# Substitutions in a nanobody against ribosomal protein uL23

The target is large ribosomal subunit protein uL23 from Lactobacillus acidophilus.

Target sequence: MDARDIILRPVITEKSTNLMDDKKYTFDVLLTATKTQVRNAVEEIFDVKVKSVNIMNVRGKDKRVGRYTGKTARRRKAIVALTDDSNDIKIFQENTEDNK

Starting nanobody, numbered sequentially: EVQLVESGGGVVQPGGSLRLSCAASGFNFDWDFMHWVRQAPGKGPEWVSSIYDKFGVRDYADSVKGRFTISRDNSKNTLYLQMNSLRPEDTALYYCARTRNMRRLKRQLERGRVYSSQGTLVTVSS

Predicted structure:
């Protein structure tokens, strides 16, 4: 299974952005992904050193769109902590300078 | 078949600007890393910049950070490198490259791999 099939997308929220200061990065991952699979995929994709992986499952919820009702998809999230000597992951910084 | 064609090089004075283009065909940008790599005469290849649009990744070598900007135009399937405040040490043959991930790029650079294209020459001299 390709590493890019395991790591689906970054999760960018105020909370996840604050965790990046602590070298922790949050991703949506494949529903069947293990901690080992997530670790190996992140290390391969970004060429970084992973300290730990914390996985959370997020169940789907009912959602209404106009007169129709459906469910949000189940999601699996991983918080990936890097070692202190690892490079950072520059995930979302299309506009990356702190002073603009 | 994947093809990459670089253009936009030339001769400029120190402090000048150039915009390099890399026209791509035969693949979709969605899941691949695209890179700019340069090679000065008699030197090994040097990584310059990478973009991975699916995750919003843009990254630069320290030597060019703040001066160079990587970007892409999906409608033209074209990668760009905007180079400002050019210095004589930026003189090199510039190539674009495509890999599945950063680890694979680093392996290719370590081996001194031959590029599949001619590159575009940038000369910065007064």
């Amino acid at each position: 299974m390709d590493a890019r099939d395991i790591i689906l997308r970054p999760v960018i929220t105020e909370k996840s952005t604050n965790l990046m200061d602590d070298k922790k990065y949050t991703f949506d991952v494949l529903l069947t992904a293990t901690k080992t699979q997530v670790r190996n995929a992140v290390e391969e994709i970004f060429d970084v050193k992973v300290k730990s992986v914390n996985i959370m499952n997020v169940r789907g919820k009912d959602k209404r769109v106009g007169r129709y009702t459906g469910k949000t998809a189940r999601r699996r999230k991983a918080i990936v902590a890097l070692t202190d000597d690892s490079n950072d992951i520059k995930i979302f910084q299309e506009n990356t300078e702190d002073n603009k | 078949e994947v093809q990459l064609v670089e253009s936009g090089g030339g001769v400029v004075q120190p402090g000048g600007s150039l915009r390099l283009s890399c026209a791509a065909s035969g693949f979709n940008f969605d899941w691949d890393f695209m890179h700019w790599v340069r090679q000065a005469p008699g030197k090994g290849p040097e990584w310059v910049s990478s973009i991975y649009d699916k995750f919003g990744v843009r990254d630069y070598a320290d030597s060019v950070k703040g001066r160079f900007t990587i970007s892409r135009d999906n409608s033209k399937n074209t990668l760009y490198l905007q180079m400002n405040s050019l210095r004589p040490e930026d003189t090199a043959l510039y190539y674009c490259a495509r890999t599945r991930n950063m680890r694979r790029l680093k392996r290719q650079l370590e081996r001194g791999r031959v590029y599949s294209s001619q590159g575009t020459l940038v000369t910065v001299s007064s």

All structures, and every verdict on whether binding rises, falls or holds steady, are computed rather than measured.

## R58K+R103H

The first mutant pairs R58K, at the end of the nanobody's CDR2 loop, with R103H in CDR3, and computed binding goes down. One substitution keeps a positive charge and the other largely removes one. Neither the start nor the mutant can be placed reliably on the target, so contacts cannot explain the result. The starting design remains the current lead.

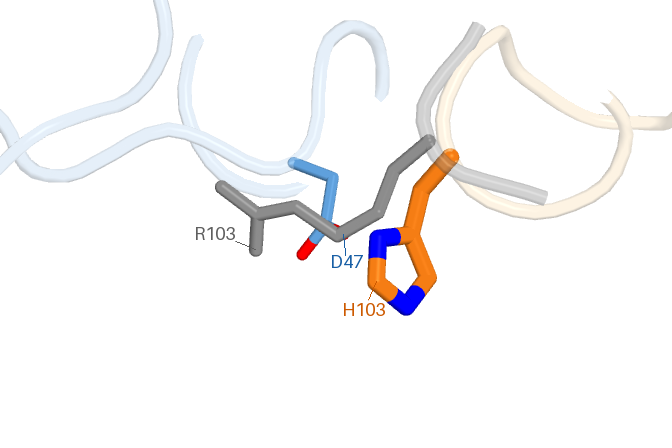
R103H near target D47, with the earlier binder overlaid on the new pose; the old side chain is gray, the new one orange and the target's residues blue. Throughout, dashed lines are the polar contacts of just the one model drawn; some don't hold up in repeat predictions, and the text doesn't count them.

## R100D+N101Q

With R100D+N101Q in CDR3, the nanobody underperforms in silico. The charge at position 100 is reversed and the amide side chain at 101 grows by one carbon. The binding mode stays uncertain, and either change could be responsible.

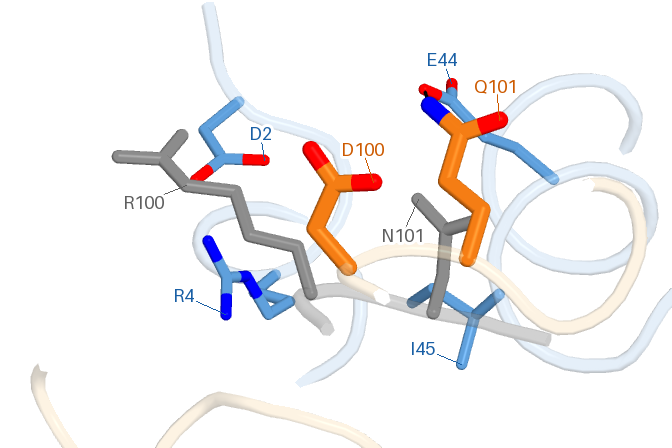
R100D+N101Q with target D2, R4, E44 and I45.

## V57I

V57I in CDR2 leaves computed binding about the same. Isoleucine is a slightly larger version of the branched, nonpolar valine, which may be why it matters little, though there is no dependable structure to check. Valine stays.

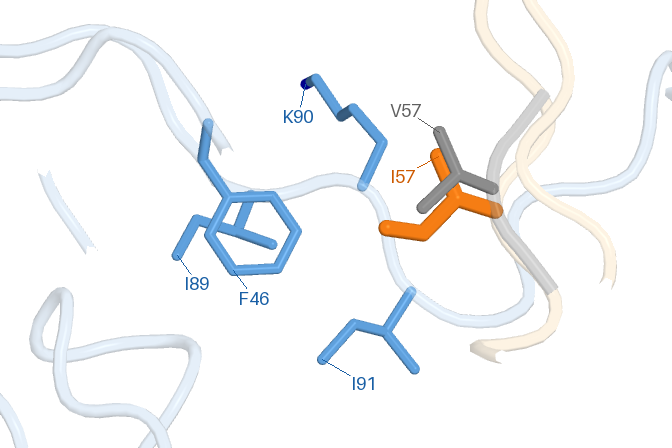
V57I with target F46, I89, K90 and I91.

## W31Q+R103D

The predicted effect of W31Q+R103D is negative. CDR1 loses a large aromatic ring while CDR3 trades a positive charge for a negative one. With the complex still poorly defined, neither change can be tied to a lost interaction.

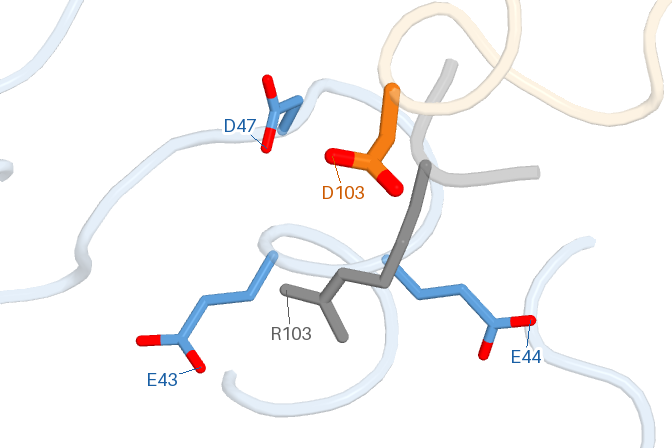
R103D with target E43, E44 and D47.

## V57E

The V57E mutant is predicted to bind more weakly. Since isoleucine is tolerated here and glutamate is not, position 57 may prefer a nonpolar side chain. That inference rests on chemistry alone, as the modelled placement is unreliable.

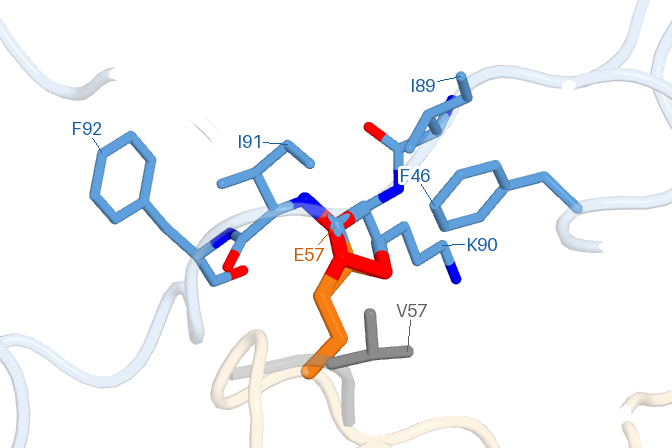
V57E with target F46 and I89 through F92.

## K54M+N101K

Combining K54M with N101K sends computed binding down. The pair removes a lysine from CDR2 and adds one to CDR3, preserving net charge. No trustworthy interface emerges to show which site objects.

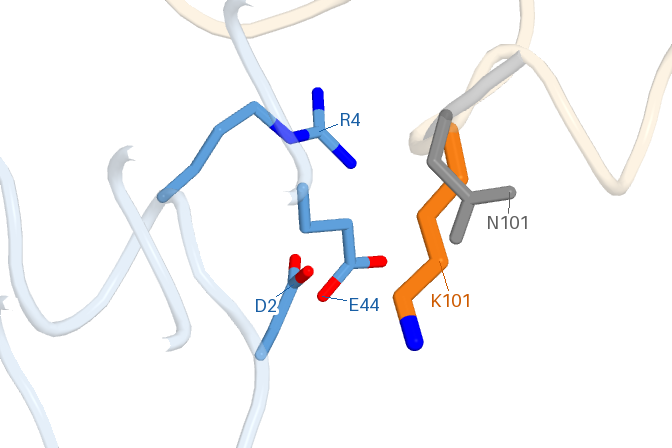
N101K near target D2, R4 and E44, with the earlier binder overlaid on the new pose.

## R104A+K106N

R104A+K106N, both in CDR3, outperforms the starting design in silico and becomes the current lead. The nanobody now settles into a well-defined position. Its N106 rests against target D47, a loop residue, and hydrogen bonds to it, while A104 makes no lasting contact.

Removing two positive charges may ease repulsion within an arginine-rich loop, though earlier mutants show that lowering the charge is not enough in itself. The two substitutions arrive together, so neither can take the credit alone.

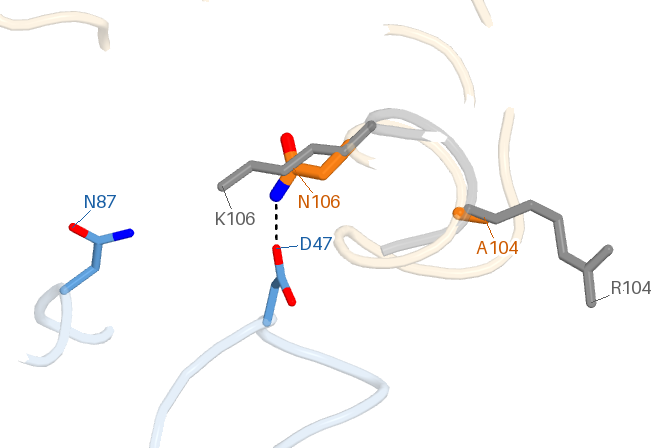
R104A+K106N with target D47 and N87.

## N101T

Adding N101T makes computed binding go up sharply. The asparagine already touches E44 and I45, near the end of a target helix, and hydrogen bonds to E44. Threonine keeps these interactions and adds a hydrogen bond to the backbone of target E44.

Its short, branched side chain probably holds the hydroxyl at a suitable distance from the helix. The neighbours adjust too: nanobody R100 now meets target R4 and M102 meets target D47, although F55 loses touch with target I45. T101 is carried forward.

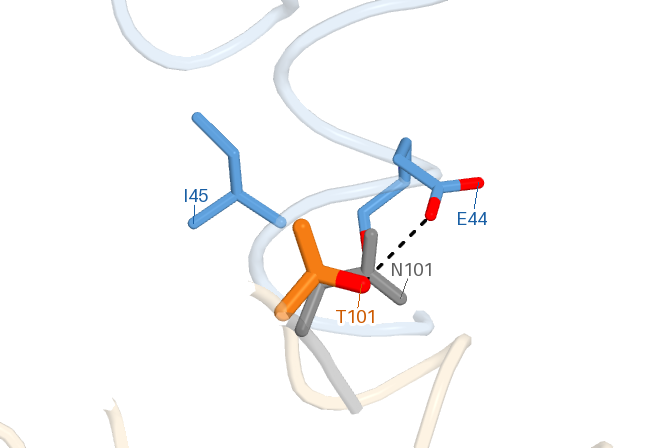
N101T beside target E44 and I45.

## M102I+R103Y

M102I+R103Y is predicted to destabilize the complex severely. In the current lead, M102 forms a main-chain hydrogen bond with target I45 and lies against target F46 and D47. R103 hydrogen bonds to the backbones of target E43 and E44 and forms a salt bridge with target D47.

Tyrosine cannot supply that charge pair, and isoleucine branches close to a backbone that is itself part of the interface. Either could explain why the mutant has no well-defined binding mode.

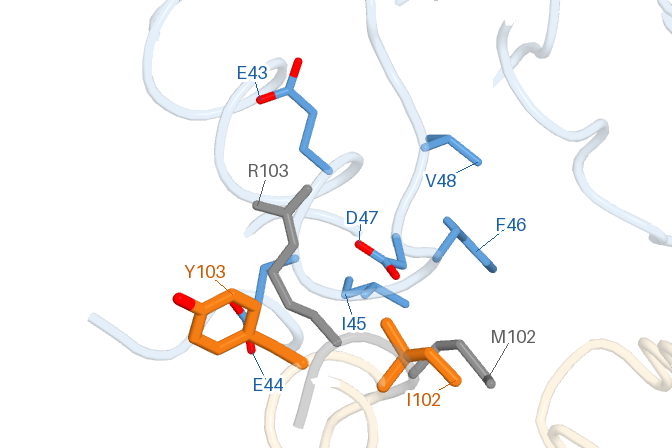
M102I+R103Y overlaid on the earlier design's pose, with target E43 through V48.

## D32R+R103G

Computed binding falls steeply with D32R+R103G, and the nanobody's placement becomes uncertain. Two salt bridges are at stake: D32 in CDR1 with target R4, and R103 with target D47. Arginine at 32 would face a like charge, while glycine at 103 removes the side chain and may loosen the loop. Their separate costs are unknown.

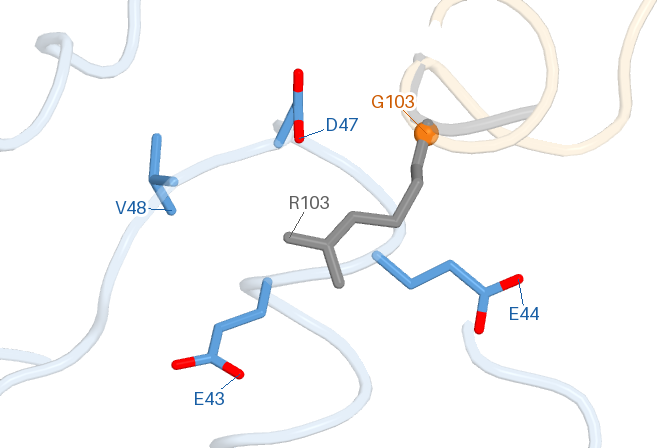
R103G with target E43, E44, D47 and V48.

## F55W+N106R

The F55W+N106R mutant is predicted to bind more tightly and takes over as the current lead. In CDR2, F55 covers a largely nonpolar target patch made of I7, F46 and strand residues L8, R9 and P10. Tryptophan keeps all of these but L8 and gains a main-chain hydrogen bond with target F92. Its broader ring plausibly suits this surface.

In CDR3, R106 replaces asparagine's hydrogen bond to target D47 with a salt bridge, while M102 loses contact with that aspartate. The gain could come from either substitution or both.

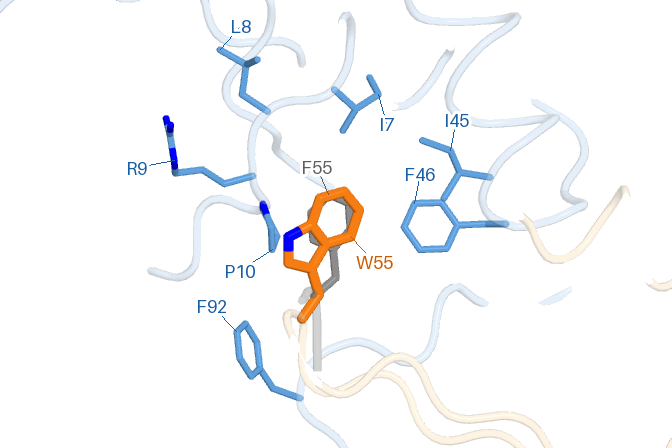
F55W with target I7 through P10, I45, F46 and F92.

## W31Y+T101A

For W31Y+T101A, the predicted effect is negative. Tyrosine at 31 preserves the backbone hydrogen bond to target R4 and adds contact with that residue. Alanine at 101 still touches target E44 and I45, and M102 gains contact with I45, but both of threonine's hydrogen bonds disappear. The missing hydroxyl is the likelier cause, although the pair does not isolate it.

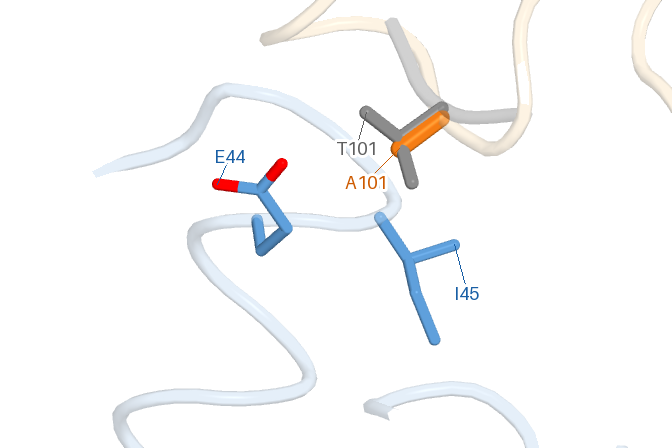
T101A beside target E44 and I45.

## R106Y+R107I

R106Y+R107I underperforms in silico by a wide margin. Y106 remains against target D47 without a salt bridge. I107 gives up arginine's salt bridge to target E44 and finds no steady partner, and T101 also loses a hydrogen bond to E44. This acidic stretch of the target appears to favor positive partners over aromatic or nonpolar ones.

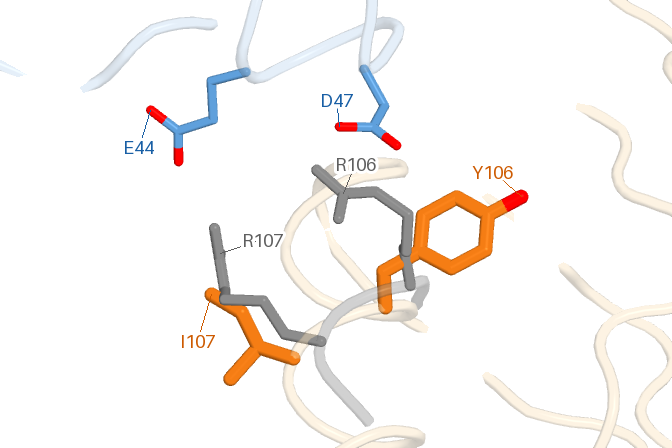
R106Y+R107I with target E44 and D47.

## V57E in the current lead

Made in the current lead, V57E is predicted to weaken binding greatly. Valine sits against target I91, and glutamate touches both I91 and target F46, bringing a charge among nonpolar side chains. Nanobody W55 and G56 also lose their main-chain hydrogen bonds to target F92.

A carboxylate is costly to strip of water, which may unsettle this backbone pairing. Touching more residues does not necessarily make a better interface.

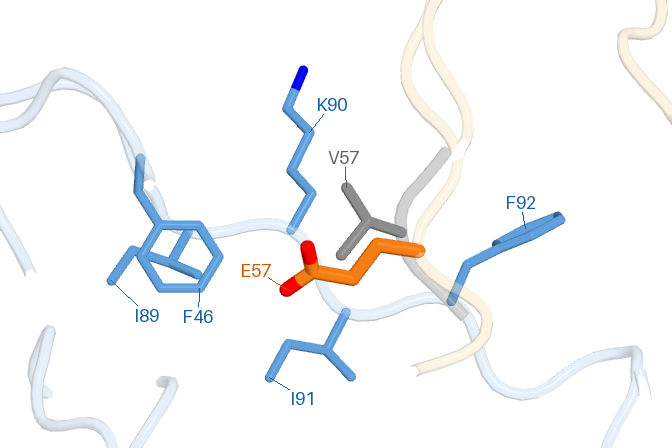
V57E among target F46, I89, K90, I91 and F92.

## R58I

R58I performs about level with the current lead in silico and is not kept. Arginine only grazes target K90, Q93 and N95. With isoleucine, the position gains a main-chain hydrogen bond to target K90 and leans on target N95. These new contacts bring no clear predicted benefit, suggesting that the side chain here is of secondary importance.

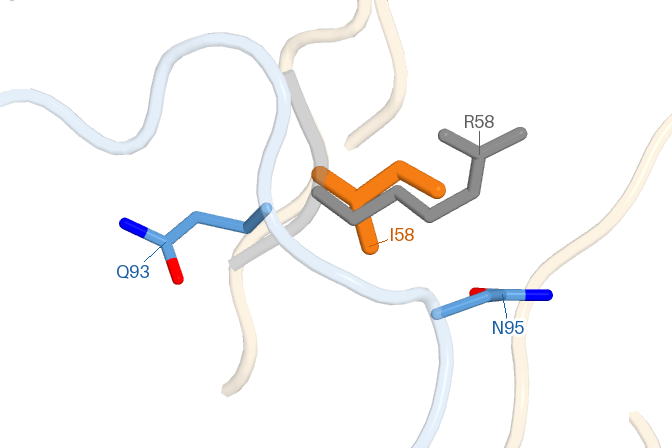
R58I with target Q93 and N95.

## R106Y

On its own, R106Y is predicted to destabilize the complex. The ring stays beside target D47 but the salt bridge is gone, as are the main-chain hydrogen bonds from W55 to target F92 and from G56 to target Q93. A change in CDR3 thus seems to reach CDR2. The decline is smaller than for R106Y+R107I, which implies that R107 makes its own contribution.

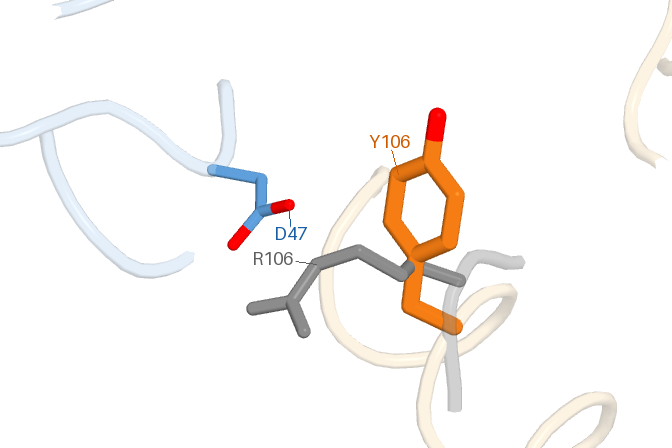
R106Y beside target D47.

## M102W+R103Y

The M102W+R103Y mutant is predicted to bind far more weakly, and it cannot be positioned with confidence. Tryptophan may be too bulky for methionine's place against target F46. Tyrosine removes the arginine that pairs with target D47 and hydrogen bonds to the backbone of target V48. Both mutants containing R103Y fare very poorly, but both also replace M102, so the blame cannot be divided.

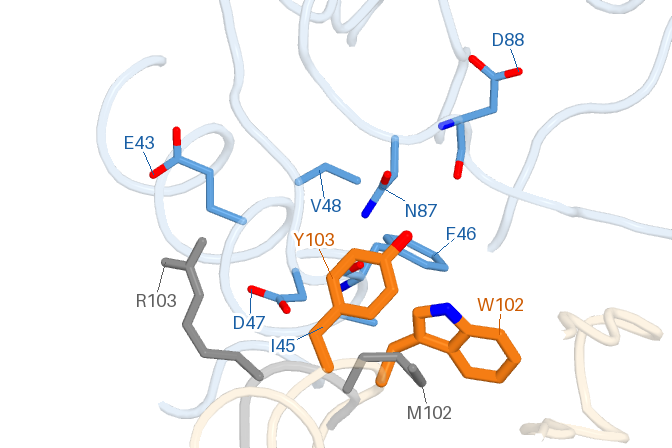
M102W+R103Y overlaid on the earlier design's pose, with target E43, I45 through V48, N87 and D88.

## T101K

With T101K, computed binding drops heavily and the defined binding mode is lost. Threonine fits closely against target E44 and I45. Lysine might seem a natural partner for the glutamate, but its long, flexible chain probably cannot reproduce the hydroxyl's short-range hydrogen bonds. The current lead is unchanged.

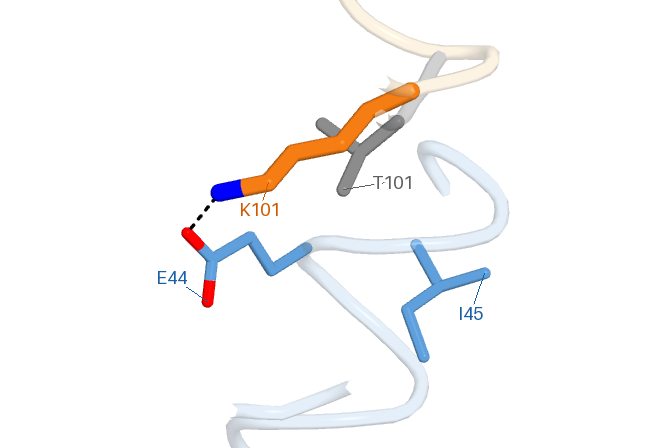
T101K with target E44 and I45.

## F55W+N101T+R104A+K106R

The best design carries these four substitutions, with position 106 reaching arginine by way of asparagine. It is predicted to bind far more tightly than the start, through a confidently modelled interface.

Final sequence: EVQLVESGGGVVQPGGSLRLSCAASGFNFDWDFMHWVRQAPGKGPEWVSSIYDKWGVRDYADSVKGRFTISRDNSKNTLYLQMNSLRPEDTALYYCARTRTMRALRRQLERGRVYSSQGTLVTVSS

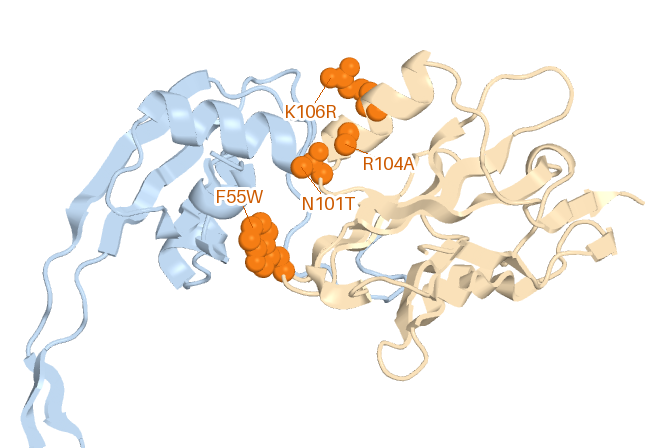
The final complex, with the target pale blue, the nanobody pale orange and the side chains that differ from the start as orange spheres.

## What the predictions favor against uL23

At the target's helix end and adjoining loop, E43 through V48, the predictions favor a CDR3 that combines close hydrogen bonding with well-placed positive charge. The clearest preference is for threonine at 101. M102 lies against target F46, R103 and R106 pair with target D47, and R107 pairs with target E44. Position 104 makes no steady contact, and alanine serves there.

The target's nonpolar surface favors an aromatic residue at nanobody position 55, against target I7, P10 and F46, and valine or isoleucine at 57, near target I91. Main-chain hydrogen bonds from W55 and G56 to the target's F92 and Q93 loop support this patch. Complementary charges also join nanobody D32 to target R4 and nanobody R100 to target D2.

The predictions disfavor glutamate at 57, lysine at 101 and trading the arginines at 106 and 107 for tyrosine and isoleucine. Every mutant that replaces R103 also underperforms in silico, though always alongside a second substitution, so keeping that arginine is the safer choice.